Engineer: The target is a META domain-containing protein from Pareuzebyella sediminis.

Target sequence: MEIDADTNTFLGFAGCNHMQGKLFFEDKLLRFSQIVTTKMACASAEKEHDFLEALKKSKTCRFGNGRLELSYLSEQLLVFKKID

Starting minibinder: DEVVPLVDEEGVPLEVHLAPSPLRPGWVFAAVVPLDRSPEAVPDRSERARRILRHLRRRVGPIWRDAWVAEFGGGLFLNIYLSAEAAEALRRR

This is the structural model for those sequences.
Amino acid sequence: MEIDADTNTFLGFAGCNHMQGKLFFEDKLLRFSQIVTTKMACASAEKEHDFLEALKKSKTCRFGNGRLELSYLSEQLLVFKKID
Amino acid sequence: DEVVPLVDEEGVPLEVHLAPSPLRPGWVFAAVVPLDRSPEAVPDRSERARRILRHLRRRVGPIWRDAWVAEFGGGLFLNIYLSAEAAEALRRR
Repeated sequence: MEIDADTNTFLGFAGCNHMQGKLFFEDKLLRFSQIVTTKMACASAEKEHDFLEALKKSKTCRFGNGRLELSYLSEQLLVFKKID
Repeated sequence: DEVVPLVDEEGVPLEVHLAPSPLRPGWVFAAVVPLDRSPEAVPDRSERARRILRHLRRRVGPIWRDAWVAEFGGGLFLNIYLSAEAAEALRRR
């Protein structure tokens, strides 16, 4: 997932489709909104749905050491990890 | 074709979704989706993602170093940028 800090927008891959939208970031708060996806049908559609629901539900974040952890009410929903 | 089917070293089917990168012109964005049906958490998803990345490197050669994984309750996505040459090598199987 790539973030454009000048416009507070993001783009990336959602499992099958590409996604884009807006983000709000302040301190430990990180929320994703206005999420738009392409509309391809594919075998990974169920995983895409799970990923997008986790992204939409996320409200808080923790950063560090190539990791971005997203949570709601102390439940970790997504982790983005830089590898290699 | 935008989707390349592969199998990793452990026999798990993978789908590799390829698209031009809008933020990195001349590079191909590759999203790798393991298709195993087990929803049980892999104990170390980072290690699984690293094994998949090693497998891809052996298959297609050099890849862009901005590889990252998204881990969630339904599994993981591995995201990488490929040179056009590497993307074509994936398509040859």

All structures and changes in binding here are computed predictions, not measurements.

The first trial mutates the binder with H17→I + A31→W + L35→W. What happens?

Analyst: Binder H17 rests against target F13 and C16, A31 against target F13, and L35 grazes target K47. Predicted affinity is essentially unchanged, so the starting design remains the running best. I17 loses target C16, while W31 reaches target F51 and W35 meets target A43. The gains and losses may cancel.

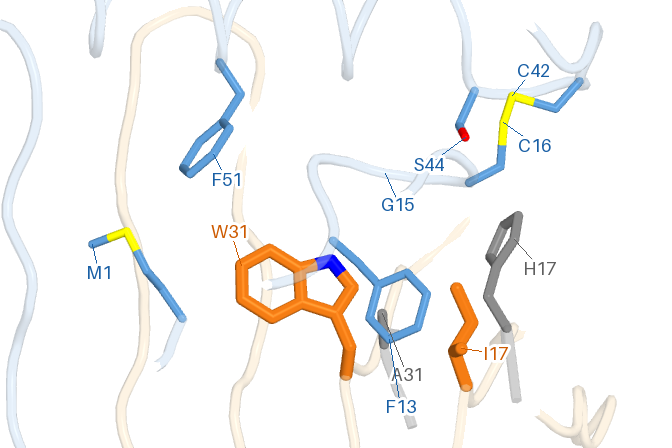
H17→I + A31→W near target F13, C16 and F51, with old side chains gray, new ones orange and target residues blue. These views use one predicted model apiece and draw its polar contacts as dashes; only those that persist from model to model count as bonds in the text.

Engineer: What about E15→V + A67→W + F77→T?

Analyst: Binder E15 skims target A43 and S44, A67 pairs its backbone with target I83, and F77 lies against target A14, G15, K47 and F51. Predicted affinity decreases sharply, and no reliable bound structure emerges. Threonine probably cannot cover what the ring covers, though the other mutations may share the blame.

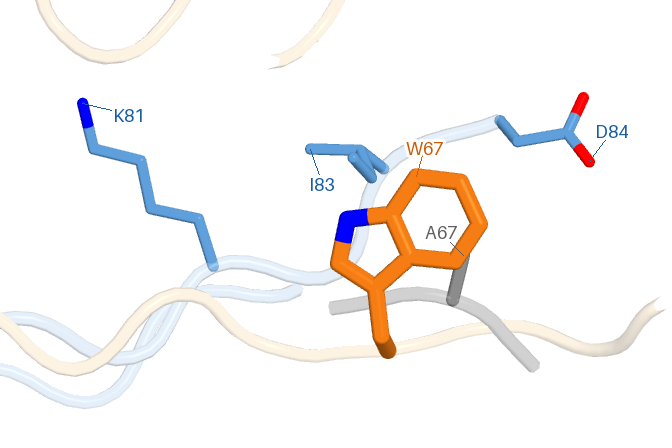
A67→W laid onto the earlier design's pose, beside target K81, I83 and D84.

Engineer: And P22→R, in a binder loop?

Analyst: The proline touches target L11. This mutation is predicted to improve binding and gives a new running best. R22 keeps that contact and its backbone hydrogen-bonds to target E2, although binder L23 leaves target L11. Removing proline frees a backbone NH and loosens the loop, which may help it meet E2.

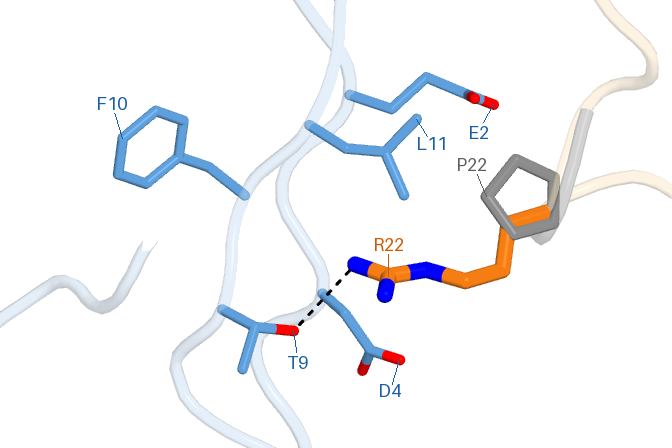
P22→R near target E2, D4 and L11, with the old binder laid onto the new pose.

Engineer: With R22 carried forward, how does A19→T + V69→M + G75→T fare?

Analyst: Binder A19 touches target F13. V69, in binder strand 4, pairs with the backbone of target K81 and sits against K81 and I83, while binder G75 has no stable partner. The calculation strongly disfavors the combination and cannot place the binder with confidence. All three residues grow, so crowding is plausible, but this trial cannot locate it.

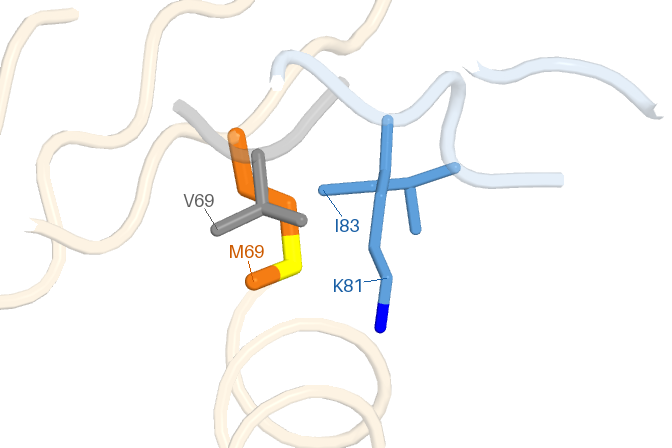
V69→M beside target K81 and I83.

Engineer: What does F72→H do?

Analyst: Binder F72, also in strand 4, nestles among target helix residues K47, D50 and F51 and target strand residue L78. Histidine is predicted to weaken binding greatly. There is no dependable complex to inspect, but a smaller, more polar ring probably suits the greasy F51 and L78 poorly.

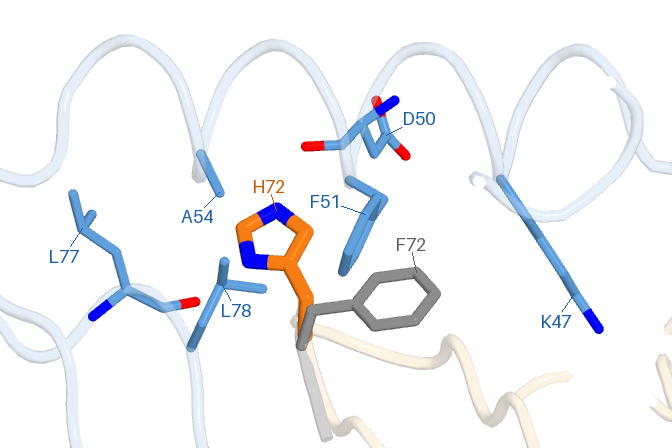
F72→H among target K47, D50, F51 and L78.

Engineer: And V69→M by itself?

Analyst: It replaces the valine lying against target K81 and I83, and predicted affinity decreases. Methionine keeps both contacts and the backbone bond, yet binder E71 loses its packing against target K81, and binder L78 against target I83. The longer side chain may disturb neighbors that fit around a compact valine.

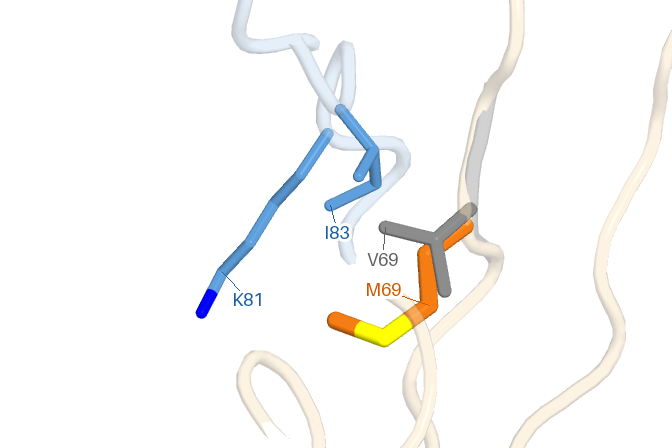
V69→M with target K81 and I83.

Engineer: How about F29→Q + L35→M + S38→Y?

Analyst: Binder F29 covers target M1, E2 and F13, L35 meets target A43 and S44, and S38 brushes target K47. The set is predicted to impair binding. M35 preserves the leucine's contacts, but Q29 and Y38 make no lasting ones, and binder Y81 stops leaning on target E2. Losing the aromatic ring at 29 is a likely cause, though it is not isolated.

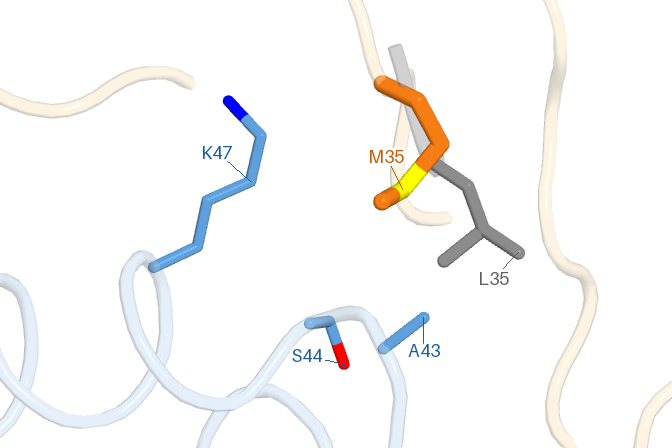
L35→M near target A43, S44 and K47.

Engineer: What comes of H17→W + S21→K + F72→L?

Analyst: Binder H17 contacts target F13, G15 and C16 and hydrogen-bonds to the G15 backbone. Binder S21 bonds to target E2, and F72 occupies its site by target F51 and L78. Predicted affinity decreases steeply, leaving no trustworthy binding geometry. Bulk at 17, a broken bond at 21 or poorer filling at 72 could each contribute.

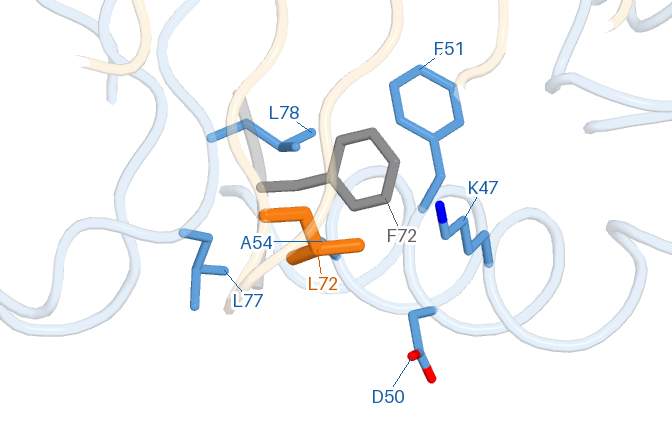
F72→L among target K47, D50, F51 and L78.

Engineer: And W64→P + D66→P + F72→N?

Analyst: Binder W64 has no regular contact, D66 sits near the like charge of target D84, and F72 touches target K47, D50, F51 and L78. This trial is predicted to diminish binding severely. P66 meets target K82 and binder R65 meets target D84, but N72 retains only target L78, and binder D36 loses its salt bridge to target K47. Any relief of repulsion seems outweighed by the missing ring or by strain from the prolines.

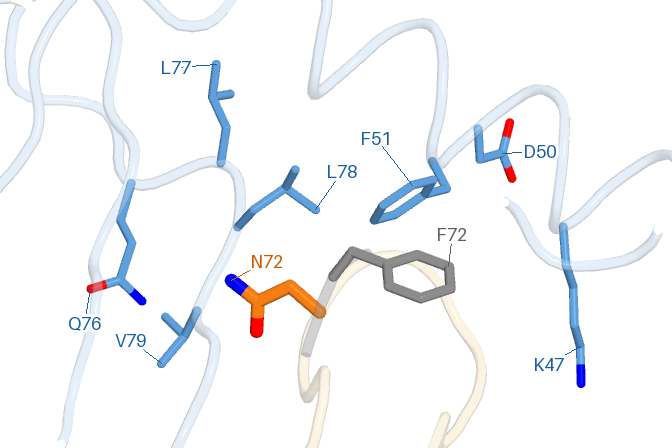
F72→N near target K47, D50, F51 and L78.

Engineer: Suppose the earlier proline returns, in R22→P + L23→F + Y81→P?

Analyst: Binder R22 and Y81 both hydrogen-bond to target E2, and L23 lies along target E2, I3 and D4. The calculation disfavors this set. F23 touches target E2, D4 and L11, and binder R24 gains a salt bridge to E2, but binder positions 21, 22 and 81 all lose their hydrogen bonds to it. That network may be worth more than the replacements, and proline could also distort strand 5.

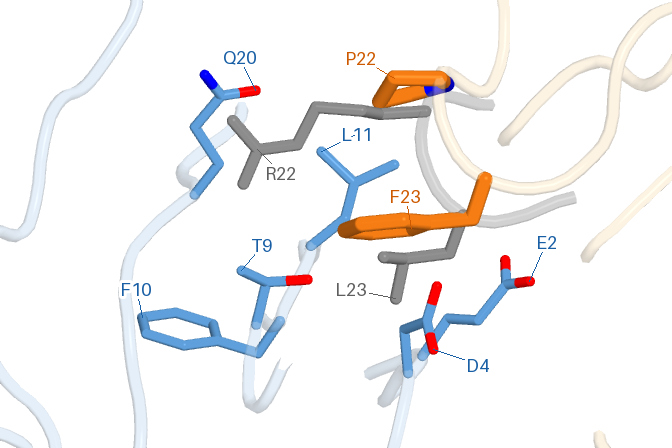
R22→P + L23→F near target E2, D4 and L11, with the old binder laid onto the new pose.

Engineer: What about P34→K + F72→Q + Y81→H?

Analyst: The backbone of binder P34 bonds to target K47, F72 sits by target F51 and L78, and Y81 bonds to target E2. Binding is predicted to weaken drastically, and the binder finds no convincing placement. Another polar residue at 72 is a reasonable suspect, but the other mutations cannot be excluded.

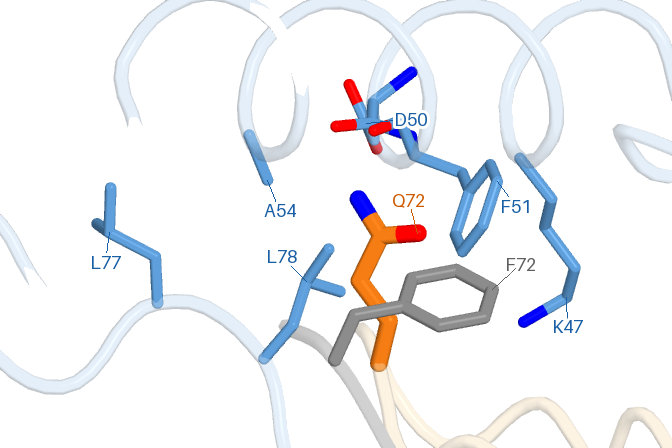
F72→Q among target K47, D50, F51 and L78.

Engineer: How does A19→T do alone?

Analyst: The alanine rests on target F13. Predicted affinity stays about level, and the running best still carries only P22→R. T19 just grazes target H18. Binder V33 picks up target F13, perhaps offsetting the hydrogen bonds lost from binder H17 and R22.

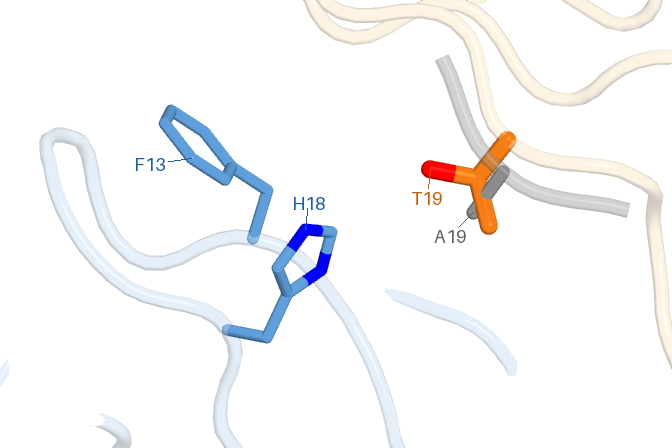
A19→T beside target F13 and H18.

Engineer: And G75→T alone?

Analyst: This glycine in binder strand 5 makes no persistent target contact. Threonine is predicted to impair binding severely, with no credible complex. Glycine may allow a backbone shape or close approach that a branched residue cannot. This mutation would suffice to explain the result of A19→T + V69→M + G75→T.

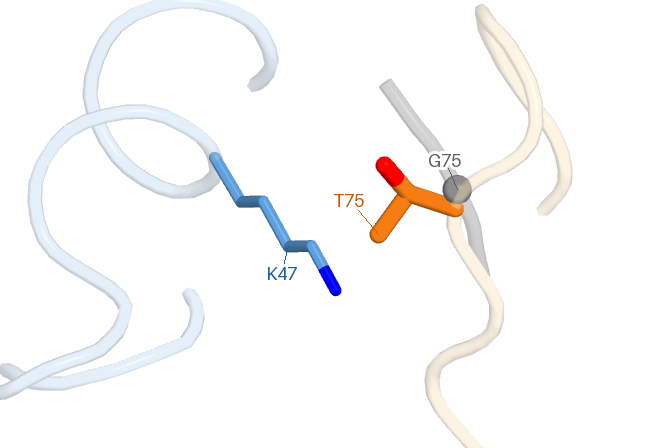
G75→T near target K47.

Engineer: What happens with E15→N + R37→F + H55→F?

Analyst: Binder E15 lightly touches target C16 and S44, R37 forms a salt bridge with target E46, and H55 has no consistent partner. Predicted affinity increases, and all three join the running best. F37 only brushes target K47, N15 and F55 make no steady contacts, and binder H17 and P34 lose hydrogen bonds to the target. The contacts do not explain this gain.

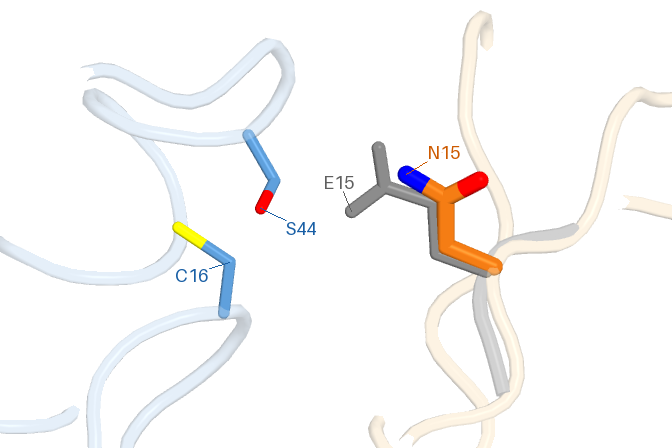
E15→N near target C16 and S44.

Engineer: On that new background, what does F72→H do?

Analyst: The phenylalanine still lies among target K47, D50, F51 and L78. Histidine is heavily disfavored by the calculation. It hydrogen-bonds to the backbones of target D50 and L77 and touches target D50, F51, A54 and L78, but loses K47. Those bonds apparently fail to repay the cost of burying a polar ring.

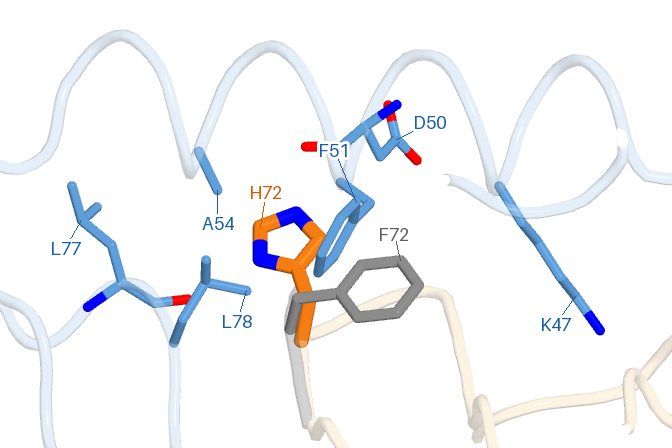
F72→H with target D50, F51, A54, L77 and L78.

Engineer: And D1→G, at the binder's N terminus?

Analyst: The aspartate touches target H18 and hydrogen-bonds to it. Glycine is predicted to boost binding and enters the running best. G1 hardly reaches H18, and binder L23 loses a backbone bond to target E2, so the contacts offer no explanation. Perhaps shedding a negative charge helps near the target's acidic N-terminal stretch.

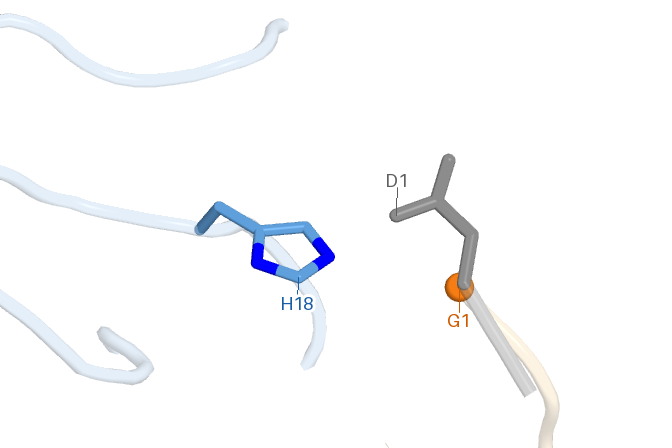
D1→G beside target H18.

Engineer: With G1 in place, how does F72→H fare?

Analyst: F72 has the same target partners as before, and predicted affinity again decreases sharply. H72 bonds to the backbones of target D50 and L77 and gives up target K47. Agreement across backgrounds suggests that this site prefers a hydrophobic ring to extra hydrogen bonds.

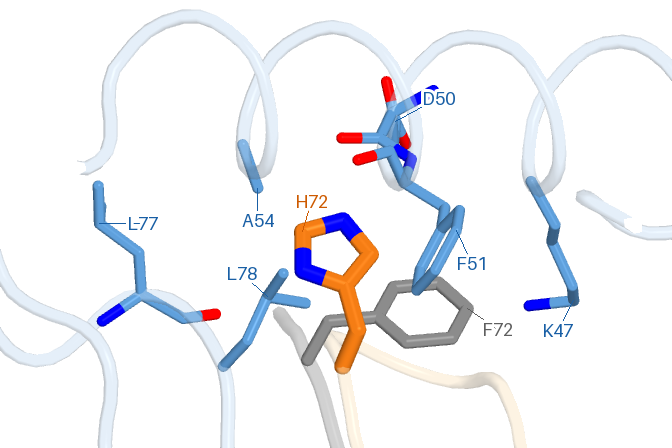
F72→H amid target K47, D50, F51, L77 and L78.

Engineer: And A19→T on this running best?

Analyst: The alanine still touches target F13. This time threonine is predicted to diminish binding. T19 holds no stable contact, and although binder V33 again gains target F13, binder F29 loses it and binder H17 leaves target C16. Threonine seems to rearrange the packing here, at a cost that depends on the background.

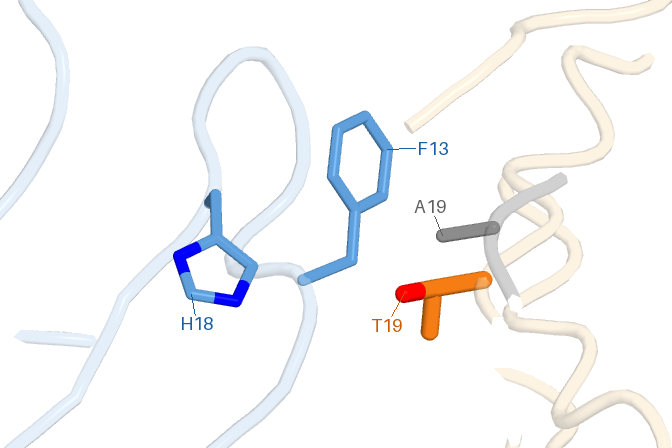
A19→T near target F13 and H18.

Engineer: What about W64→P + V69→M + G75→T?

Analyst: Binder W64 skims target D84, V69 lies against target K81 and I83, and G75 has no settled partner. The set is predicted to weaken binding greatly. P64 and M69 keep the old contacts and T75 reaches target K47, but binder A19, V33 and L35 lose target F13, G15 and A43, respectively. The binder may shift on the surface, and the calculation also disfavors V69→M and G75→T singly.

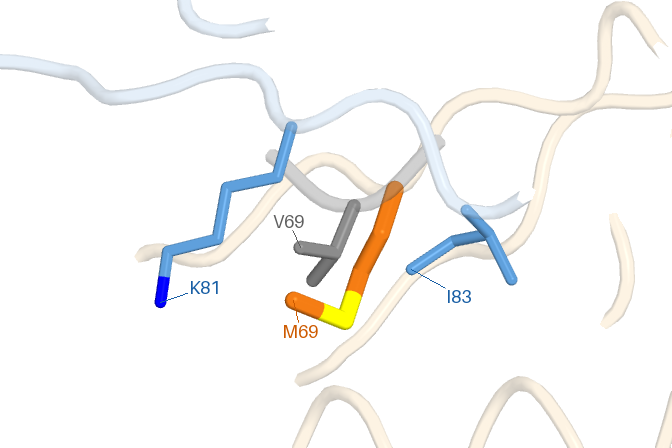
V69→M next to target K81 and I83.

Engineer: Which design is best overall?

Analyst: The one carrying D1→G + E15→N + P22→R + R37→F + H55→F. Together these are predicted to strengthen binding greatly over the start, and the interface is modelled with confidence.

Final sequence: GEVVPLVDEEGVPLNVHLAPSRLRPGWVFAAVVPLDFSPEAVPDRSERARRILRFLRRRVGPIWRDAWVAEFGGGLFLNIYLSAEAAEALRRR

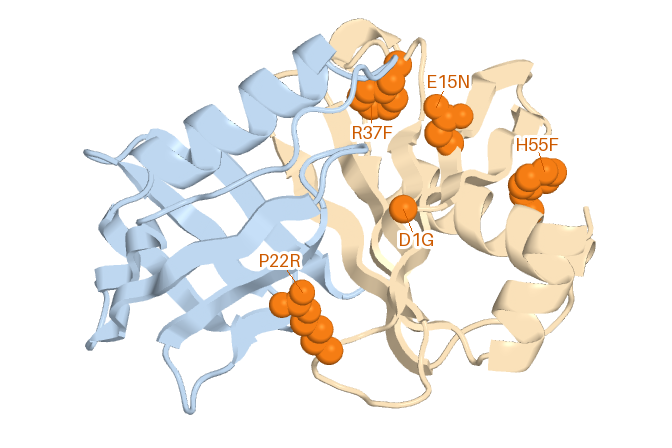
The whole final complex, with the target pale blue, the binder pale orange and side chains that differ from the start as orange spheres.

Engineer: So what does this target want from a binder?

Analyst: The predictions favor a binder strand whose backbone at 67, 69 and 71 pairs with target I83, K81 and V79, with compact valine at 69. The clearest side-chain preference is phenylalanine at binder 72, against target K47, D50, F51 and L78. The best model also keeps binder F77 against that helix, a salt bridge from binder E71 to target K81, and binder F29 and a small A19 around target F13, although F77, E71 and F29 are never changed alone.

Near target E2, the predictions favor arginine over proline at binder 22, with S21 and Y81 supplying hydrogen bonds. They also favor glycine at binder 1 and 75, and N15, F37 and F55 as a group. They argue against polar residues at 72, methionine at 69, threonine at 75 and, less consistently, threonine at 19. In these calculations, an added contact or hydrogen bond is no guarantee of a better design.